Q: A lone tryptophan marks this site on the JAB domain-containing protein from Brevibacillus gelatini. The binder is a 72-residue minibinder.

Target: MKMSKRLYWNETAVIGLSLDANHEREMLQECTKSFPNETGGILIGLYKQDNTIAEVTKISGPPKDSKHGRYTFYRGTLGLIELLDEYWEKHQQYYLGEWHFHPNGKPVPSHQDILQMKQIANSKRYNCPEPTLLIVGGHPKKQWTTSAYVFPKGKECITLPVWELGK

Starting binder: DDDDFDDDDDFSEEDRPFRTAVRKIIASLEEEYEEALEAGNFAEATRLLNEIRALWRLLAARQNVGKVKFSR

How does it sit?

A: Its second helix, a loop and a short terminal strand lie against the target. All structures and binding outcomes here are computed predictions, not assay measurements. Mutated positions are the binder's; the residues they contact are the target's.

Q: What do F70S and R72Q do? Strand residue Phe70 nestles against His100 and its neighbors, and terminal Arg72 against Tyr71, His102 and Pro103.

A: Predicted binding is weaker, with no reliable pose. Lost aromatic packing may contribute, but the mutations cannot be separated.

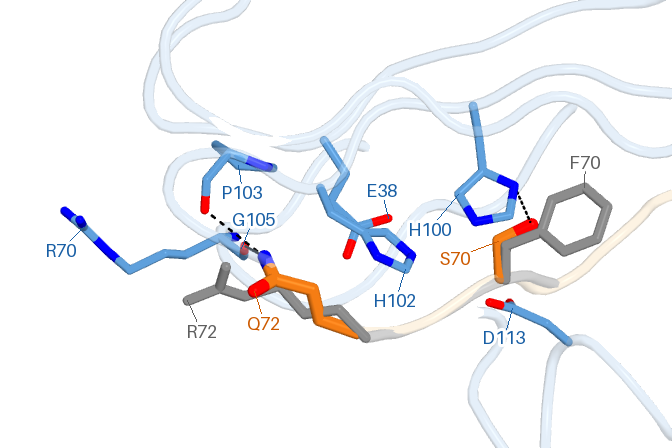
F70S and R72Q near target His100 and Pro103, with old side chains gray, new ones orange and target residues blue. The close-ups each come from a single predicted structure, whose polar contacts are dashed; the text follows the consensus of the predictions, so the two can differ.

Q: What about N64R, V68S and R72Q? Loop residue Asn64 touches Ile81 and Arg125, strand residue Val68 touches Arg75 and Gln116, and Arg72 lies against His102.

A: This design outperforms the start in silico and becomes the current lead. Arg64 adds a backbone hydrogen bond to Tyr126, Ser68 adds a bond to Arg75, and Gln72 reaches the backbone of target Arg70. These polar links may share the credit.

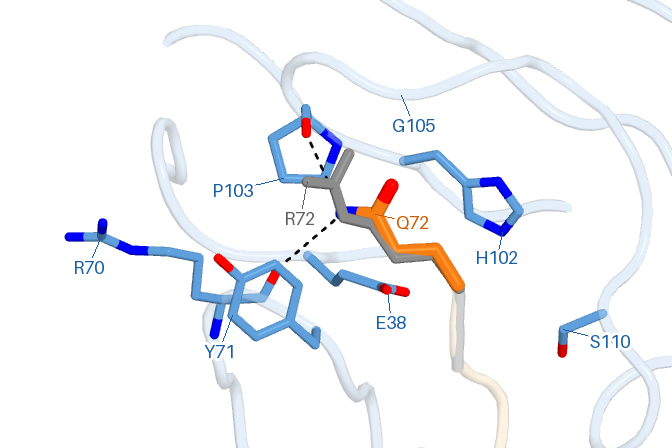
R72Q beside target Arg70, Tyr71 and His102.

Q: And D7P, V65P and F70S? Asp7, in the opening loop, has no lasting contact; loop residue Val65 touches Leu80, Leu84, Tyr95 and Tyr126; Phe70 lies against His100.

A: The modelled interface improves, and all three are kept. Pro7 grazes Lys124, Pro65 retains Leu84 and Tyr126, and Ser70 keeps His100 and backbone pairing with Phe73. Proline may stiffen the loops enough to offset lost packing. The aromatic ring is evidently dispensable in this setting.

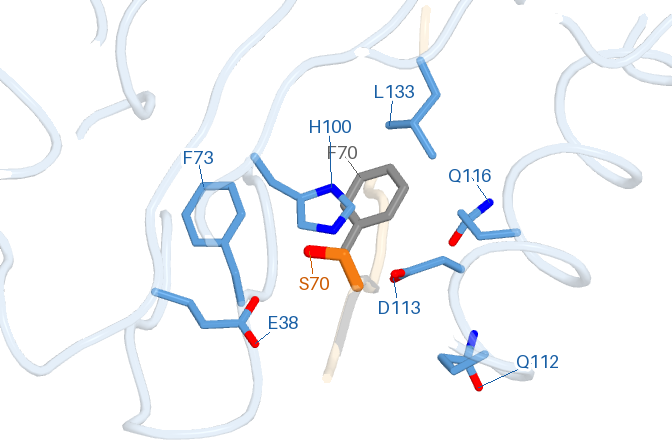
F70S near target Phe73 and His100.

Q: How do R53Y, R57I and G66V fare? On the second helix, Arg53 forms a salt bridge with Glu130, and Arg57 rests on Tyr47 and Tyr94. Loop residue Gly66 bonds through its backbone to Arg75 and Tyr126.

A: They are computed to be highly unfavorable, leaving no dependable pose. Tyrosine cannot supply the positive charge, and branched valine may strain the loop.

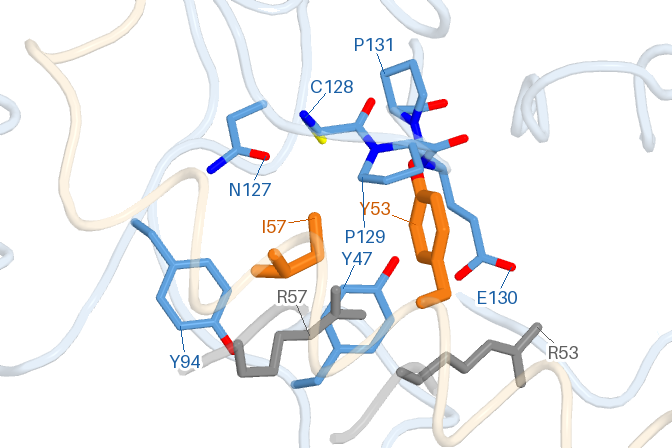
R53Y and R57I overlaid on the earlier pose, near target Tyr47, Tyr94 and Glu130.

Q: What of N50L, W56N and R57V, along that helix? Asn50 brushes target Asp50, Asn51 and Thr52; Trp56 covers Pro129 and Glu130; Arg57 meets Tyr47 and Tyr94.

A: Predicted binding is much stronger, making this the current lead. Leu50 settles on Thr52, Asn56 keeps Pro129, and Val57 keeps both tyrosines. Smaller side chains may let the helix seat better, since binder Thr46 now reaches Val14 and Arg53 reaches Tyr47.

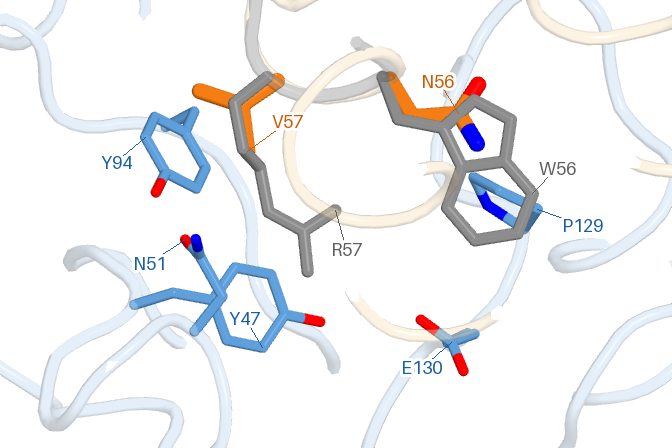
W56N and R57V by target Tyr47, Tyr94 and Pro129.

Q: What happens with Q63N and K69R? Loop residue Gln63 touches Tyr95 and Tyr126 and bonds to their backbones; strand residue Lys69 lies along Tyr74 and Gln112.

A: The modelled interface deteriorates sharply. Asn63 keeps both bonds but loses packing on Tyr126, while Arg69 adds a bond to Tyr74. Asparagine's shorter reach may matter, though these small changes hardly explain the drop.

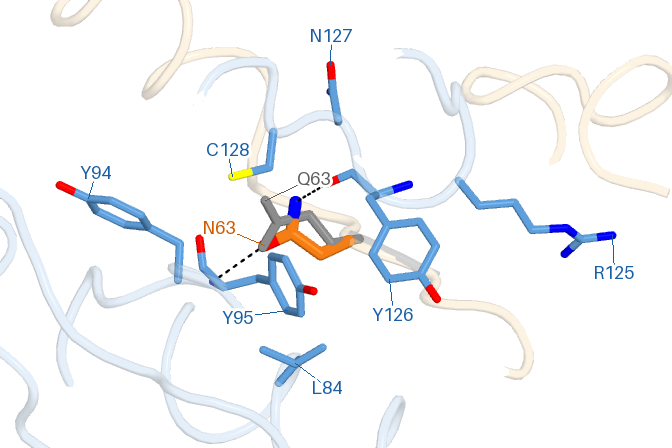
Q63N near target Tyr95 and Tyr126.

Q: Take L59I, P65A and S70A. Helix residue Leu59 bonds through its backbone to Asn127, Pro65 rests on Leu84 and Tyr126, and Ser70 pairs with Phe73.

A: This design underperforms badly in silico. The pose shifts, Ile59 merely touches Asn127, and neither alanine holds a stable contact. Losing proline's rigidity and serine's hydroxyl may loosen the loop and strand.

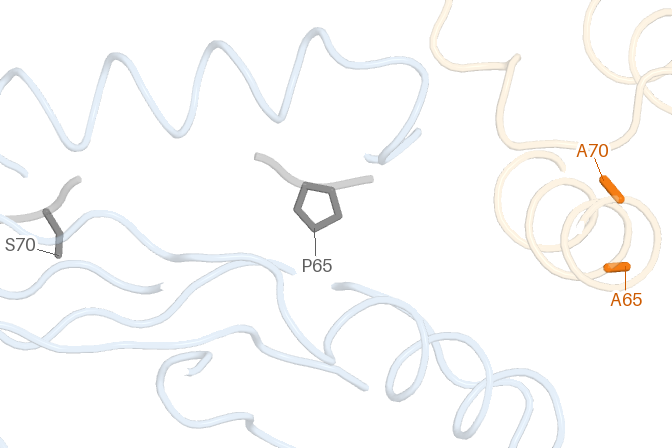
P65A and S70A, with the old binder overlaid on the new pose and no target residue close enough to draw.

Q: And V57A with A61V? Val57 spans Tyr47 and Tyr94; Ala61, just past the helix, touches the site's tryptophan, Trp88.

A: The pair is predicted to be very harmful. Ala57 loses Tyr47, while Val61 still meets Trp88. Alanine is probably too short to span both rings, although valine's branching could also hurt.

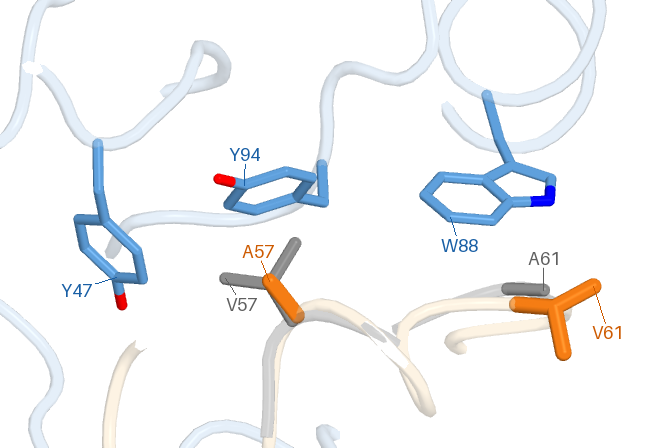
V57A and A61V beside target Tyr47, Trp88 and Tyr94.

Q: What about R53I and S71N? Arg53 now bonds to the Val14 and Asn51 backbones as well as Glu130. Strand residue Ser71 bonds to His102, Ser110 and Asp113.

A: Predicted binding is far weaker, and no convincing pose emerges. Isoleucine cannot make arginine's side-chain bonds, and asparagine may crowd serine's polar niche.

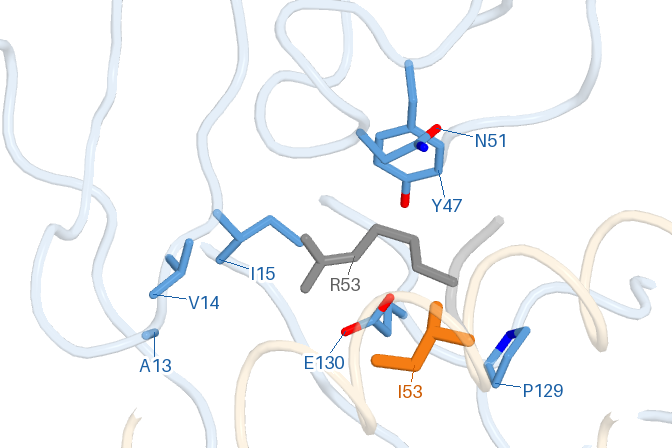
R53I overlaid on the earlier pose, near target Val14, Asn51 and Glu130.

Q: How about R53S, G66M and S70N? Arg53 holds Glu130, Gly66 links Arg75 and Tyr126, and Ser70 touches Phe73 and His100.

A: The combination is computed to be strongly unfavorable, without a trustworthy pose. Serine lacks arginine's reach and charge, and the two enlarged residues may fit poorly.

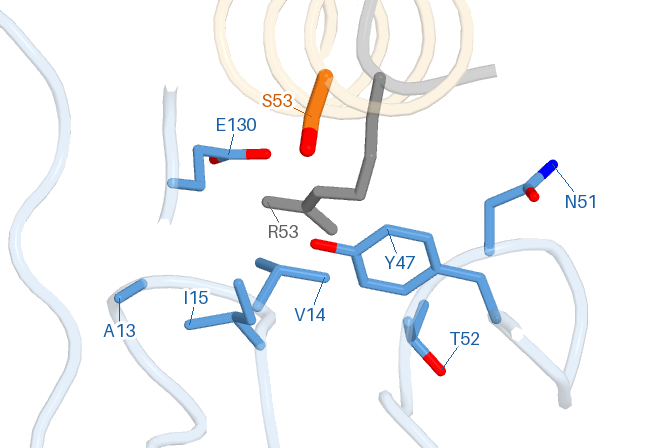
R53S overlaid on the earlier pose, near target Val14, Asn51 and Glu130.

Q: What comes of T46W, G66Q and S68N? Helix residue Thr46 touches Val14, Gly66 bonds to Arg75 and Tyr126, and Ser68 meets Arg75 and Gln116.

A: The modelled interface deteriorates greatly. Trp46 touches Ala13 instead, and Asn68 loses Gln116. Gln66 keeps the backbone bonds and adds contact with Arg125, so a side chain can fit there, though perhaps with strain.

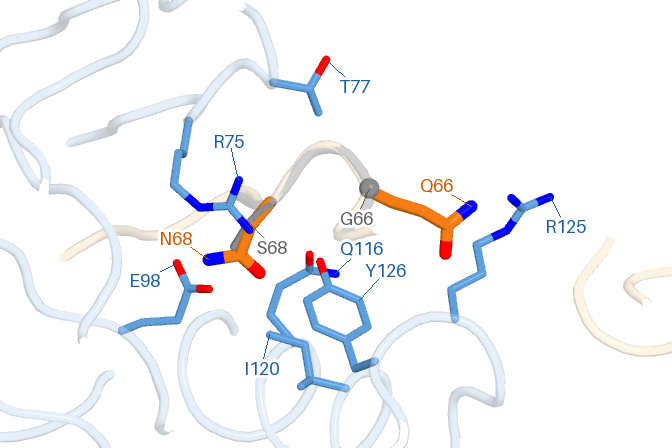
G66Q and S68N near target Arg75, Gln116 and Tyr126.

Q: And V57F, G66Y and S68E? Val57 sits on the two tyrosines, while Gly66 and Ser68 both bond to Arg75.

A: This design underperforms severely in silico and finds no credible pose. All three add bulk, so crowding is plausible, even though glutamate might complement Arg75.

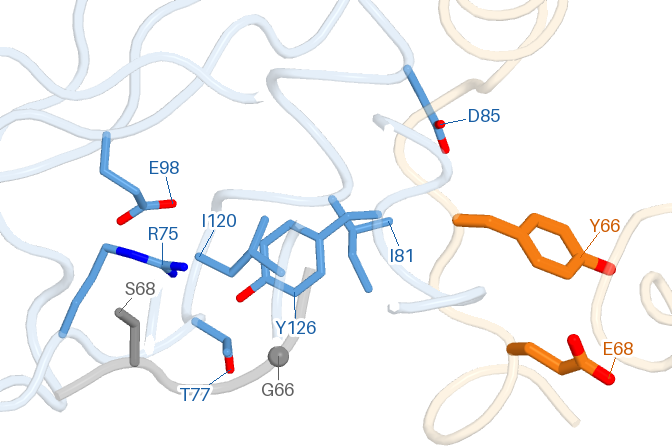
G66Y and S68E overlaid on the earlier pose, near target Arg75 and Tyr126.

Q: What do N56R, A60I and R64S change? Asn56 touches Pro129, loop residue Ala60 meets Trp88 and Tyr94, and Arg64 touches Ile81 and now forms a salt bridge with Asp85.

A: Predicted binding is much weaker. Arg56 gains a salt bridge with Glu130 and Ile60 keeps both rings, but Ser64 loses Ile81 and Asp85 while bonding to Arg125. Added bulk may also unseat the helix, whose Thr46 and Leu50 lose their contacts.

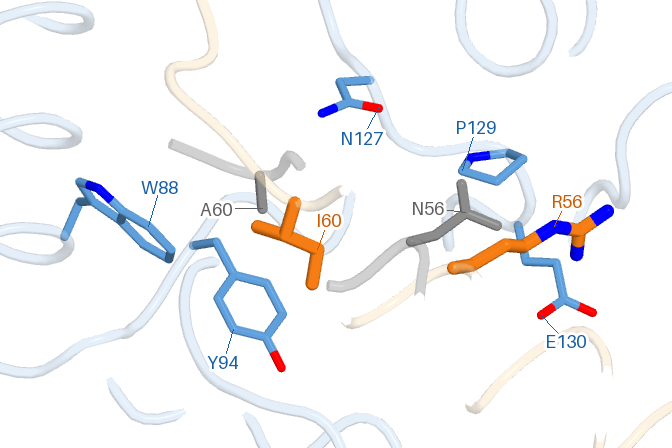
N56R and A60I near target Trp88, Tyr94 and Glu130.

Q: Consider F5Y, R53K and A60M. Phe5, in the opening loop, rests on Lys124 and Arg125; Arg53 engages Val14, Asn51 and Glu130; Ala60 meets Trp88 and Tyr94.

A: Together they are predicted to be very harmful, with the pose left uncertain. Lysine keeps the charge but lacks arginine's forked hydrogen-bonding tip, which may matter; methionine could also crowd the rings.

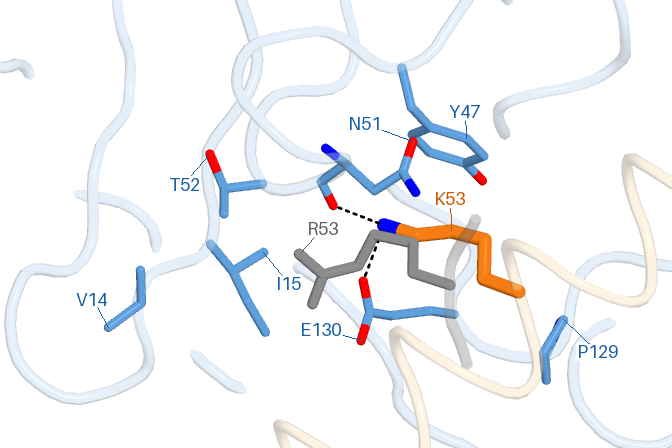
R53K near target Val14, Asn51 and Glu130.

Q: What of L49I and A61Q? Helix residue Leu49 skims Ala13 and Glu130, and Ala61 touches Trp88.

A: They are predicted to be harmless, with no clear gain, so the current lead stays. Ile49 grazes Glu130 and Gln61 still meets Trp88, suggesting both positions have some spare room.

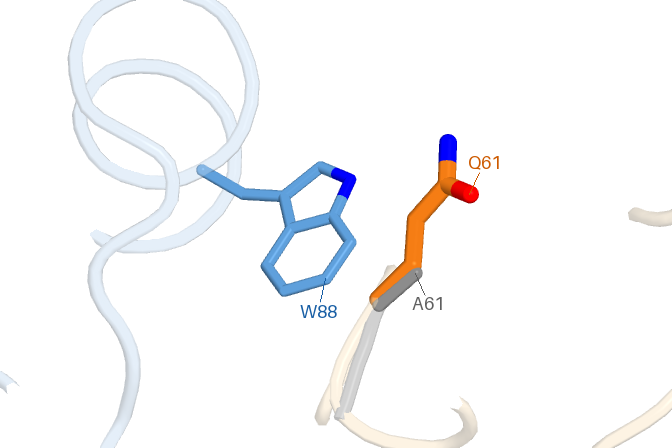
A61Q beside target Trp88.

Q: And D10G with K69L? Asp10, in the opening loop, has no persistent contact, while Lys69 lies along Tyr74 and Gln112.

A: The pair is predicted to be helpful and is kept. Gly10 stays off the target, Leu69 retains lysine's contacts, and binder Ser70 gains a bond to the Phe73 backbone. Leucine may suit the aromatic surface better, though neither mutation is isolated.

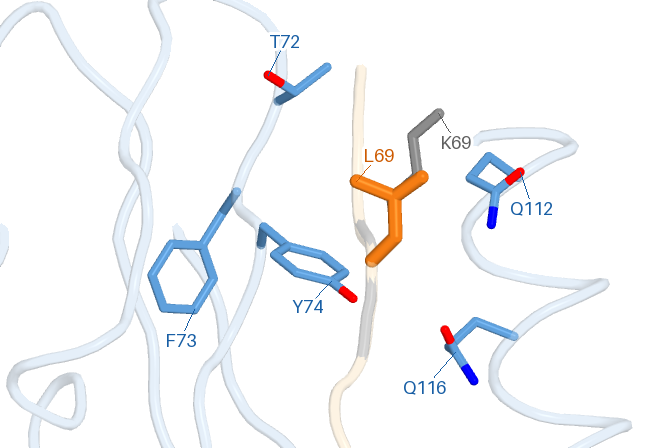
K69L beside target Tyr74 and Gln112.

Q: Which design is best overall?

A: That last one, which far outperforms the start in silico and has a confidently modelled interface. It carries D7P, D10G, N50L, W56N, R57V, N64R, V65P, V68S, K69L, F70S and R72Q.

Final binder: DDDDFDPDDGFSEEDRPFRTAVRKIIASLEEEYEEALEAGNFAEATRLLLEIRALNVLLAARQRPGKSLSSQ

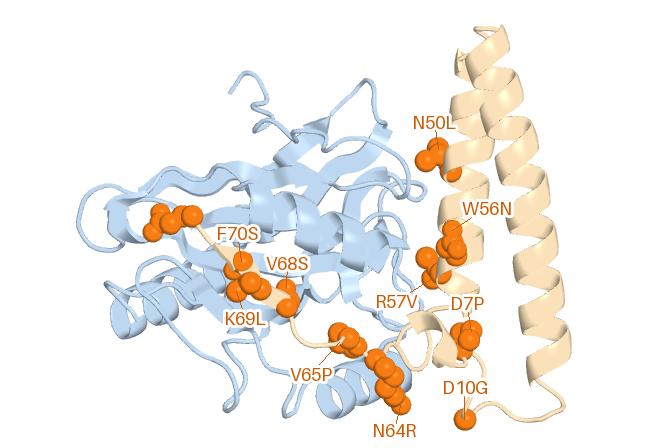
The final complex, with the target pale blue, the binder pale orange and mutated side chains as orange spheres.

Q: What does this target want from a binder?

A: Every design changes several residues, so single-position preferences are inferences. On the helix, the predictions favor Arg53 for Glu130 and nearby backbone, Leu50 against Thr52, modest Asn56 by Pro129, and compact, nonpolar Val57 across Tyr47 and Tyr94.

In the loop, they favor small Ala60 by Trp88, Gln63 reaching Tyr95 and Tyr126, Arg64 opposite Asp85, rigid Pro65 and bare Gly66. The strand pairs with target Phe73 and Arg75, favoring small polar serines at 68, 70 and 71, nonpolar Leu69 on Tyr74, and Gln72 at the tip.

They argue against replacing Arg53, even with lysine, adding a side chain at 66, enlarging 60, or putting alanine or phenylalanine at 57.